The target is large ribosomal subunit protein bL17 from Flavobacteriales.

Target sequence: MRHRKKNNNLGVISSHRKSMLSNMASSLIKRKRIMTTLAKAKALRKYIEPLLTKSKKNTIHSRRIIFQYLNDKQSVLELFENISSKIYNRPGGYTRIIKTGFRVGDSSETAMIELVDYNKCLGF

Starting antibody Fv, with heavy (HC) and light (LC) chains each numbered sequentially: VH: QVQLVQSGAEVKKPGSSVKVSCKASGGSFNNPDVSWVRQAPGQGLEYLGEVQLKRGLINYNKKFKGRVTITADKSTSTAYMELSSLRSEDTAVYYCARISDSDDYSVSDFAYWGQGTMVTVSS VL: DVVMTQSPLSLPVTLGQPASISCRSSQSLVDEKGNTLLNWFQQRPGQSPRRLIYKASNRASGVPDRFSGSGSGTDFTLKISRVEAEDVGVYYCMQSELYPFTFGQGTKLEIK

Backbone model:
């Protein structure tokens, strides 16, 4: 029995998809929230949550690995100087996805993805 | 063998800024990755921060956050450290230091040191 | 920040005798590869610091074999088997595992 259609696509991430996720992750780190499609928000969460965990240990190794994923010096700096201390005591779940409707034209479901510790949790 | 040559001594007033340069003597083909360390008169060593352009790393000691800016110019093999809003307690010798060019990039062993730059802050 | 504590802070030594300097860190200095990121520097009077030891026990090029480093985890020792007149100066340990990198207070070695 085959249940692998989505797995096969996710298991082979292209270089341009990684570049897109890298740019989105850098934007999320800088802006603390971004708007995108629901599908991209979910992919970004899987991409960035391990990086946020790794940022808690501020070493040359962790900075290098995170730079390989973000490819942006200023977002790495923001992550280690400001975000890592704010998220330090959170064991995971650093991001939140909020569905925001559908786009006109292609009907893709839209979402906002944000850093939990930078947004007041009144109902989040 | 790389030698690091720093700019000359400076005397500054409180509230001003200073910019210290560090150039690899004998030429450097790679990025001028340096760390900055200071030593107040009669005191120990204190890390300020670093830029490693080849590795895309920037780190500032939070003690100096907002006052320290570290930059580098690949074309001249020169790094710079700028310290703003100077105070009398910033009087120190400022050193640049580089890691060895070993394959083990995780070792910040400060294999090479500049001669130091005395910065005096007085009114 | 990782606190580095050196002992003693002043070390008068008779020429030709051994010297030993202790350095303790507030956290483990072992990285994910198993390296121990503890470094030792010598600063002679009026000079820049000079690397002696890296990775806790590796002697830098051009450093005499009378210098040795040992230890792991949080406790480290720099030993000089026979002190010579040129060894006068201040010795610093530095950790490079966690940003910001931090130094011990220094140990001033003098010939008595």
């Amino acid at each position: 029995m085959r249940h692998r259609k989505k797995n096969n696509n996710l298991g082979v991430i292209s270089s341009h998809r990684k570049s897109m996720l890298s740019n989105m992750a850098s934007s999320l780190i800088k802006r603390k929230r971004i708007m995108t499609t629901l599908a991209k928000a979910k992919a970004l969460r899987k991409y960035i949550e391990p990086l946020l965990t790794k940022s808690k240990k501020n070493t040359i190794h962790s900075r290098r690995i995170i730079f390989q994923y973000l490819n942006d010096k200023q977002s790495v700096l923001e992550l280690f100087e400001n975000i890592s201390s704010k998220i330090y005591n959170r064991p995971g779940g650093y991001t939140r996805i909020i569905k925001t409707g559908f786009r006109v034209g292609d009907s893709s479901e839209t979402a906002m993805i944000e850093l939990v510790d930078y947004n007041k949790c009144l109902g989040f | 063998q790389v030698q690091l040559v720093q700019s000359g001594a400076e005397v500054k007033k409180p509230g001003s800024s200073v910019k210290v340069s560090c150039k690899a003597s004998g030429g450097s083909f790679n990025n001028p990755d340096v760390s900055w360390v200071r030593q107040a008169p009669g005191q120990g060593l204190e890390y300020l921060g670093e830029v490693q352009l080849k590795r895309g790393l920037i780190n500032y000691n939070k003690k100096f956050k907002g006052r320290v800016t570290i930059t580098a110019d690949k074309s001249t093999s020169t790094a710079y450290m700028e310290l703003s809003s100077l105070r009398s307690e910033d009087t120190a010798v400022y050193y640049c230091a580089r890691i060895s060019d070993s394959d083990d990039y995780s070792v910040s062993d400060f294999a090479y040191w500049g001669q130091g730059t005395m910065v005096t802050v007085s009114s | 920040d990782v606190v580095m504590t050196q002992s003693p802070l002043s070390l008068p030594v008779t020429l030709g005798q051994p010297a030993s300097i202790s350095c303790r860190s507030s956290q483990s200095l072992v990285d994910e590869k198993g390296n121990t990121l503890l470094n030792w520097f010598q600063q002679r009077p009026g000079q820049s610091p000079r690397r002696l030891i890296y990775k806790a026990s590796n002697r830098a090029s051009g450093v005499p074999d009378r210098f040795s480093g040992s230890g792991s985890g949080t406790d480290f020792t720099l030993k000089i088997s026979r002190v010579e007149a040129e060894d006068v100066g201040v010795y610093y340990c530095m950790q490079s595992e966690l940003y910001p990198f931090t130094f011990g207070q220094g140990t001033k070695l003098e010939i008595k």

Every structure here is computed, and every binding outcome is inferred from those structures rather than measured.

## Variant 1: HC N59D and LC Y99D

HC N59D in CDR-H2, paired with LC Y99D in CDR-L3, comes out behind the starting design in the prediction. The pair adds negative charge to both chains and removes an aromatic ring. Neither antibody is placed reliably on the target, so contacts cannot explain the difference. The starting design remains the template, the best design so far and the base for the next variant.

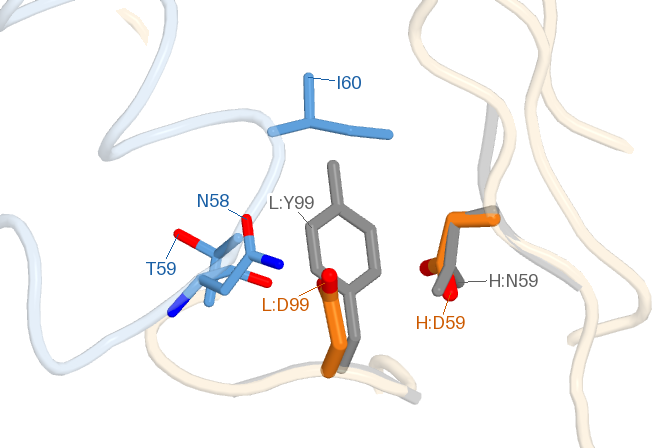
HC N59D and LC Y99D near target N58, T59 and I60, with the old binder laid onto the new pose, old side chains in gray, new ones in orange and target residues in blue. Only one of the repeated predictions is pictured each time, with dashes for its possible hydrogen bonds; some don't hold up in repeat predictions, and the text doesn't count them.

## Variant 2: LC Y99G

The predicted effect of LC Y99G is negative. Glycine removes the side chain and may loosen CDR-L3, but the binding mode is uncertain both before and after, so no particular contact accounts for the loss. The template keeps its tyrosine.

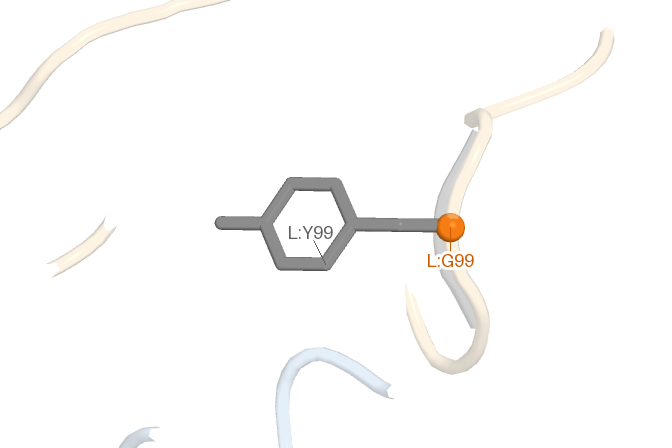
LC Y99G, with the old binder laid onto the new pose and no target residue near enough to draw.

## Variant 3: HC Q52D

With HC Q52D in CDR-H2, the design comes out far ahead in the prediction. The glutamine version has no dependable placement, whereas the aspartate version docks with HC D52 forming a salt bridge to R64, on a target helix. A short, negatively charged side chain complements the arginine's positive charge, and this pairing plausibly anchors the antibody. The variant becomes the template.

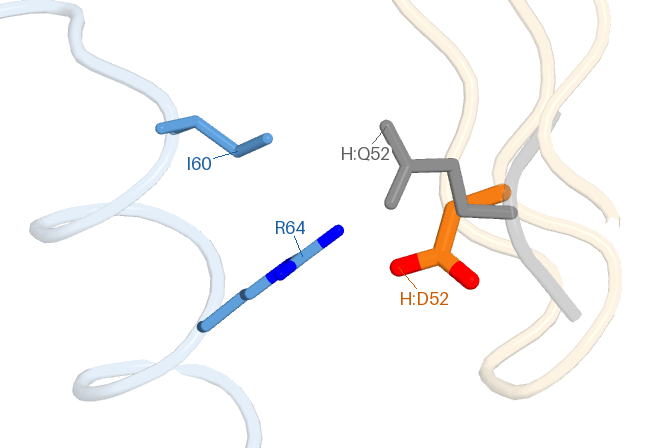
HC Q52D with target I60 and R64.

## Variant 4: HC D52A and HC G56S

Combining HC D52A and HC G56S in CDR-H2 has a strongly negative predicted effect. Alanine gives up the salt bridge to target R64 and makes no lasting contact in its place. HC G56 only grazes target K73, while the serine rests against target R64 and F67 in a shifted pose.

The rearrangement also costs HC D33 its salt bridge to target R64. HC R55 trades its packing on target R64 and F67 for a backbone hydrogen bond to that arginine, HC L53 meets target F67, and HC L57 meets target I60. Lost charge pairing is the likely cause of the decline, although the serine's share cannot be separated. Neither mutation is kept.

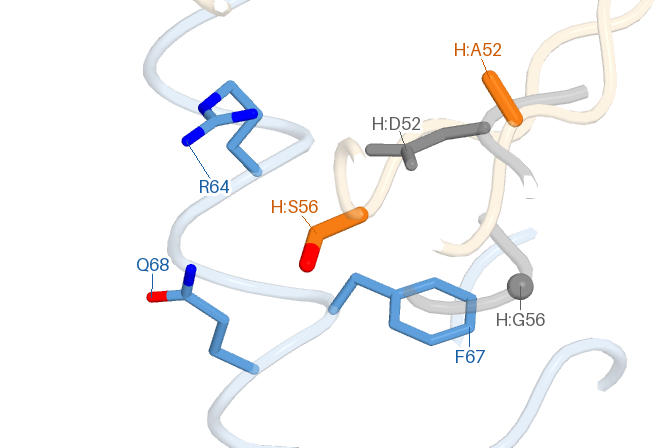
HC D52A and HC G56S near target R64, F67 and Q68, with the old binder laid onto the new pose.

## Variant 5: LC A56V

LC A56V in CDR-L2 leaves the prediction about level. Neither alanine nor the bulkier valine holds a contact with the target, which fits the indifference to size. Elsewhere, LC E32 loses its hydrogen bond to target H61 at no evident cost. The template is unchanged.

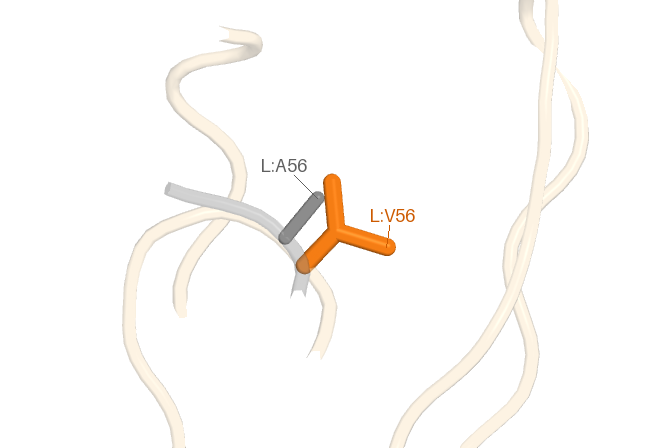
LC A56V, with no target residue close enough to show.

## Variant 6: HC D109I

The predicted effect of HC D109I, in CDR-H3, is positive. The aspartate has no consistent target contact, and the isoleucine only brushes target I60. More happens nearby in the loop: HC D103 gains a salt bridge and a backbone hydrogen bond to target R64, and HC Y105 settles against target I60. The hydrogen bond from LC E32 to target H61 disappears.

Exchanging a charge for a branched hydrophobic side chain may therefore help indirectly, by changing how CDR-H3 presents its other residues. HC D109I joins the template.

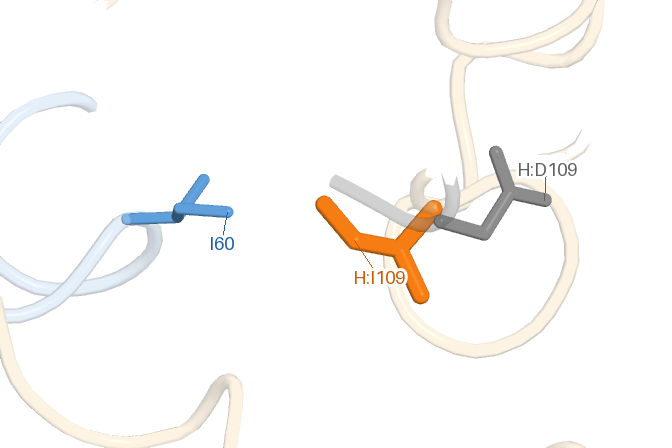
HC D109I beside target I60.

## Variant 7: LC Y99R

LC Y99R comes out far behind in the prediction. In the template, the tyrosine lies against target N58, T59, I60 and R63, and its backbone hydrogen-bonds to that of N58. Arginine preserves this bond but loses the packing on target T59 and R63, and LC F101 leaves target I60.

New hydrogen bonds from HC N59 to target N58 and R63, and a contact between HC Y60 and target L77, do not compensate. The flat ring probably fills this junction of loop and helix better than a flexible, charged side chain can. The tyrosine stays.

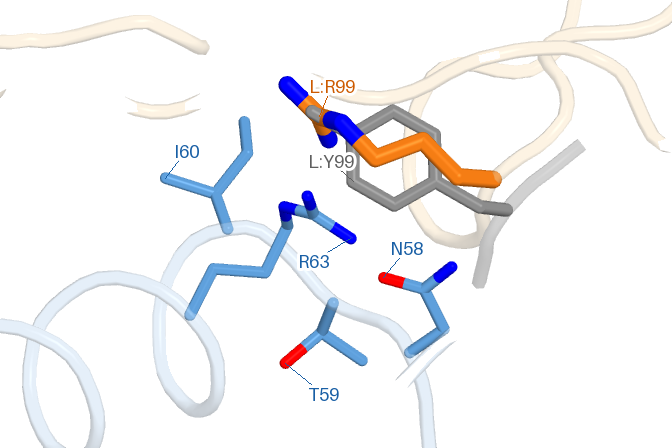
LC Y99R among target N58, T59, I60 and R63.

## Variant 8: HC S106P and LC E32S

For HC S106P in CDR-H3 together with LC E32S in CDR-L1, the predicted effect is large and negative. HC position 106 has no stable target contact as either residue. At LC position 32, the shorter serine reduces packing on target H61 to a glancing touch.

HC D103 loses its backbone hydrogen bond to target R64, HC R55 leaves target F67 and HC L57 leaves target K73, though HC N59 gains a hydrogen bond to target R63. Proline may distort CDR-H3, but either mutation could be responsible. Both are dropped.

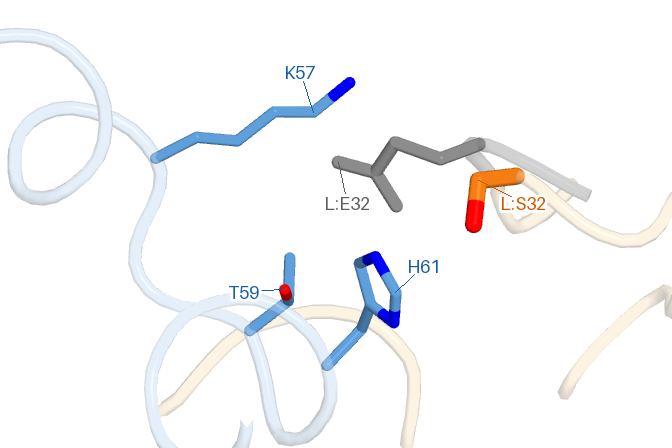
LC E32S with target K57, T59 and H61.

## Variant 9: HC G56W and LC V30W

HC G56W in CDR-H2 and LC V30W in CDR-L1 put the design far behind the template in the prediction. HC W56 presses on target K73, which glycine only skims, while LC W30 remains as marginal to target K57 as the valine. Meanwhile HC L57 loses its own contact with target K73, and HC D103 loses its salt bridge to target R64.

The added bulk seems to disturb the existing fit, though the blame cannot be assigned to one tryptophan. The template stands.

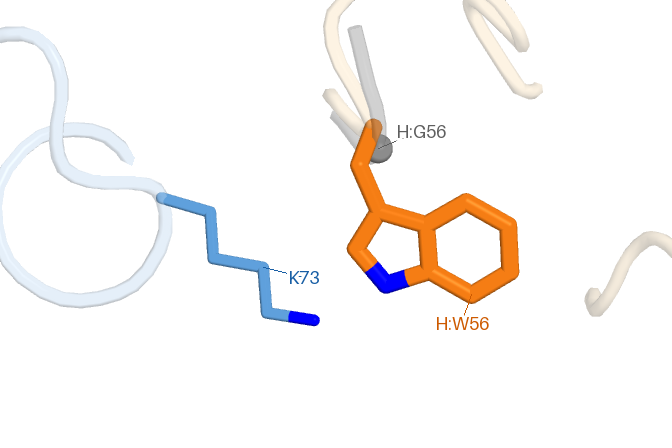
HC G56W next to target K73.

## Variant 10: HC I58L and HC I99S

The variant carrying HC I58L in CDR-H2 and HC I99S in CDR-H3 comes out ahead in the prediction. HC position 58 makes the same backbone hydrogen bond to target R63 as before, and HC position 99 has no persistent target contact in either form. The contacts do not explain the gain. Better packing within the antibody is possible, but neither mutation can be credited alone. Both enter the template.

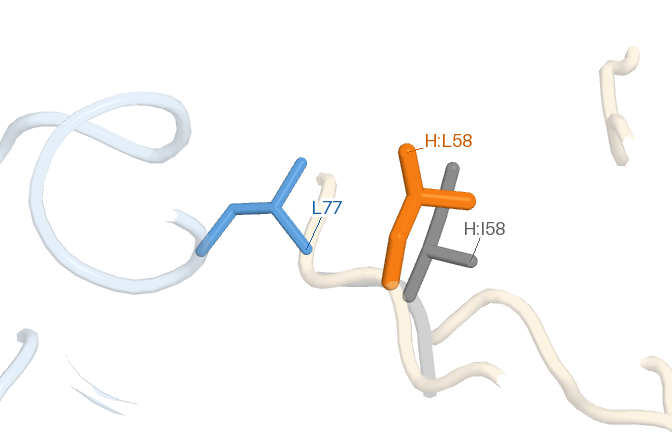
HC I58L with target L77.

## Variant 11: HC D103A and LC Y99D

The predicted effect of HC D103A with LC Y99D is strongly negative, and the antibody no longer has a reliable placement. Alanine removes the CDR-H3 carboxylate that pairs with target R64. Aspartate replaces the CDR-L3 ring that covers target N58, T59, I60 and R63. The other substitutions at LC Y99 make the lost ring a plausible cause, although this pair does not isolate it. Neither mutation is carried forward.

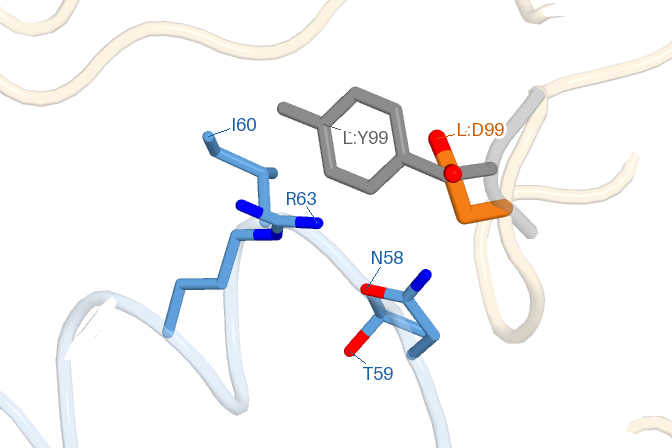
LC Y99D with target N58, T59, I60 and R63.

## Variant 12: LC E32N

LC E32N comes out about even with the template in the prediction. Asparagine keeps the glutamate's packing against target H61 and adds a hydrogen bond to it. Negative charge appears unnecessary here, and the extra bond brings no clear benefit. The template retains LC E32.

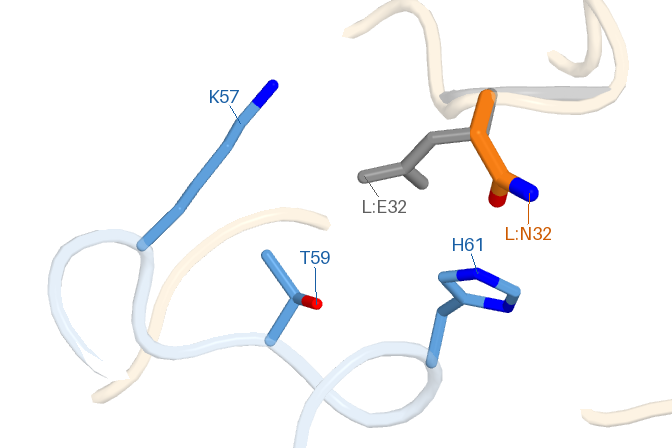
LC E32N near target K57, T59 and H61.

## Variant 13: HC D103N

For HC D103N, the predicted effect is essentially neutral. The similarly sized amide gives up the salt bridge to target R64 but preserves the backbone hydrogen bond. The charge seems dispensable, perhaps because HC D33 and HC D52 already pair with that arginine. This adds to the suspicion on LC Y99D in variant 11, though alanine is a more drastic change than asparagine. HC D103 stays in the template.

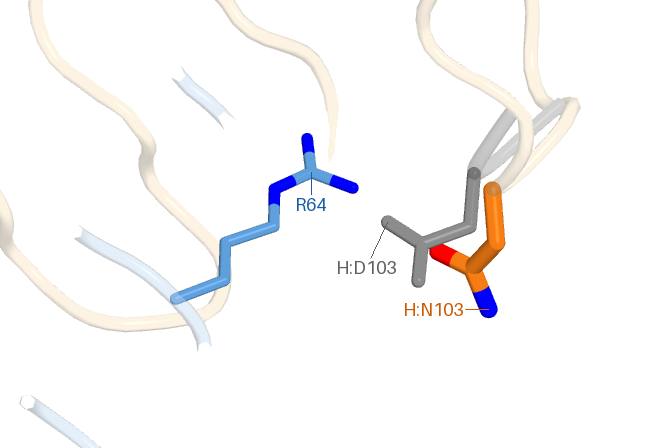
HC D103N beside target R64.

## Variant 14: LC A56V

On the current template, LC A56V makes no appreciable difference to the prediction. As in variant 5, neither side chain at this CDR-L2 position engages the target steadily. The mutation is not adopted.

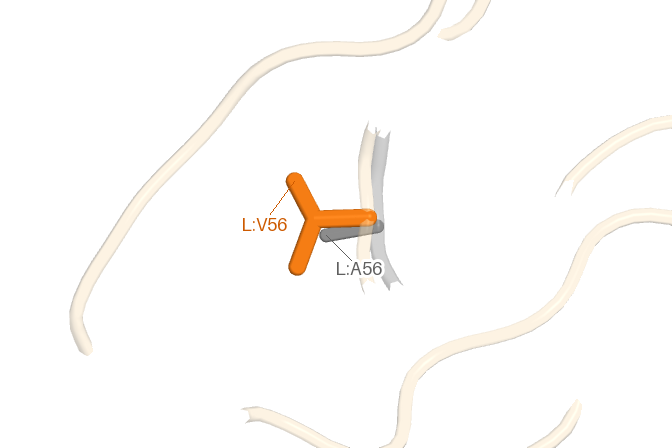
LC A56V, with no target residue within drawing range.

## What the predictions favor

The best design is variant 10, which carries HC Q52D, I58L, I99S and D109I and comes out far ahead of the start in the prediction, with a confidently modelled interface.

Final sequence: VH: QVQLVQSGAEVKKPGSSVKVSCKASGGSFNNPDVSWVRQAPGQGLEYLGEVDLKRGLLNYNKKFKGRVTITADKSTSTAYMELSSLRSEDTAVYYCARSSDSDDYSVSIFAYWGQGTMVTVSS VL: DVVMTQSPLSLPVTLGQPASISCRSSQSLVDEKGNTLLNWFQQRPGQSPRRLIYKASNRASGVPDRFSGSGSGTDFTLKISRVEAEDVGVYYCMQSELYPFTFGQGTKLEIK

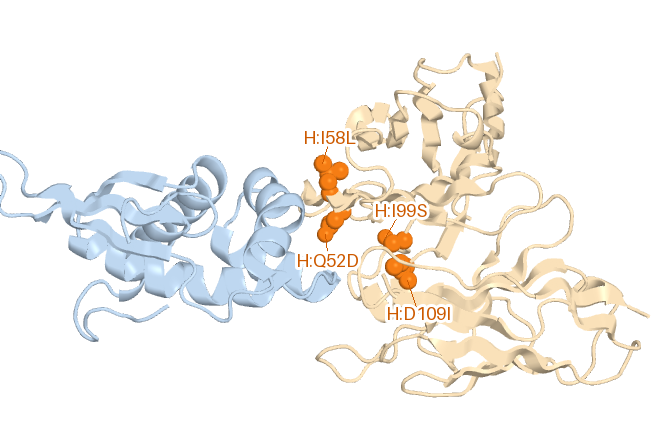
The whole final complex, with the target in pale blue, the binder in pale orange and side chains that differ from the start as orange spheres.

The predictions favor short acidic side chains around target R64. HC D52 has the clearest support, with HC D33 pairing alongside it. HC position 103 accepts aspartate or asparagine, both of which keep its backbone hydrogen bond.

They also favor tyrosine at LC position 99, spread across target N58, T59, I60 and R63, with the rings of LC F101 and HC Y105 also meeting target I60. In CDR-H2, HC L57 lies against target R63, F67, K73 and V76, HC R55 rests on target R64 and F67, and the HC L58 backbone bonds to target R63. LC E97 pairs with target K57, and framework residue HC K65 hydrogen-bonds to target N82, though neither position is varied here.

Positions with little side-chain contact matter too: isoleucine is favored over aspartate at HC 109, and HC L58 and S99 are favored as a pair. LC 32 tolerates glutamate or asparagine, and LC 56 alanine or valine. The predictions disfavor losing the HC D52 charge or the LC Y99 ring, combining HC S106P with LC E32S, and placing tryptophans at both HC 56 and LC 30, even when such changes create new contacts.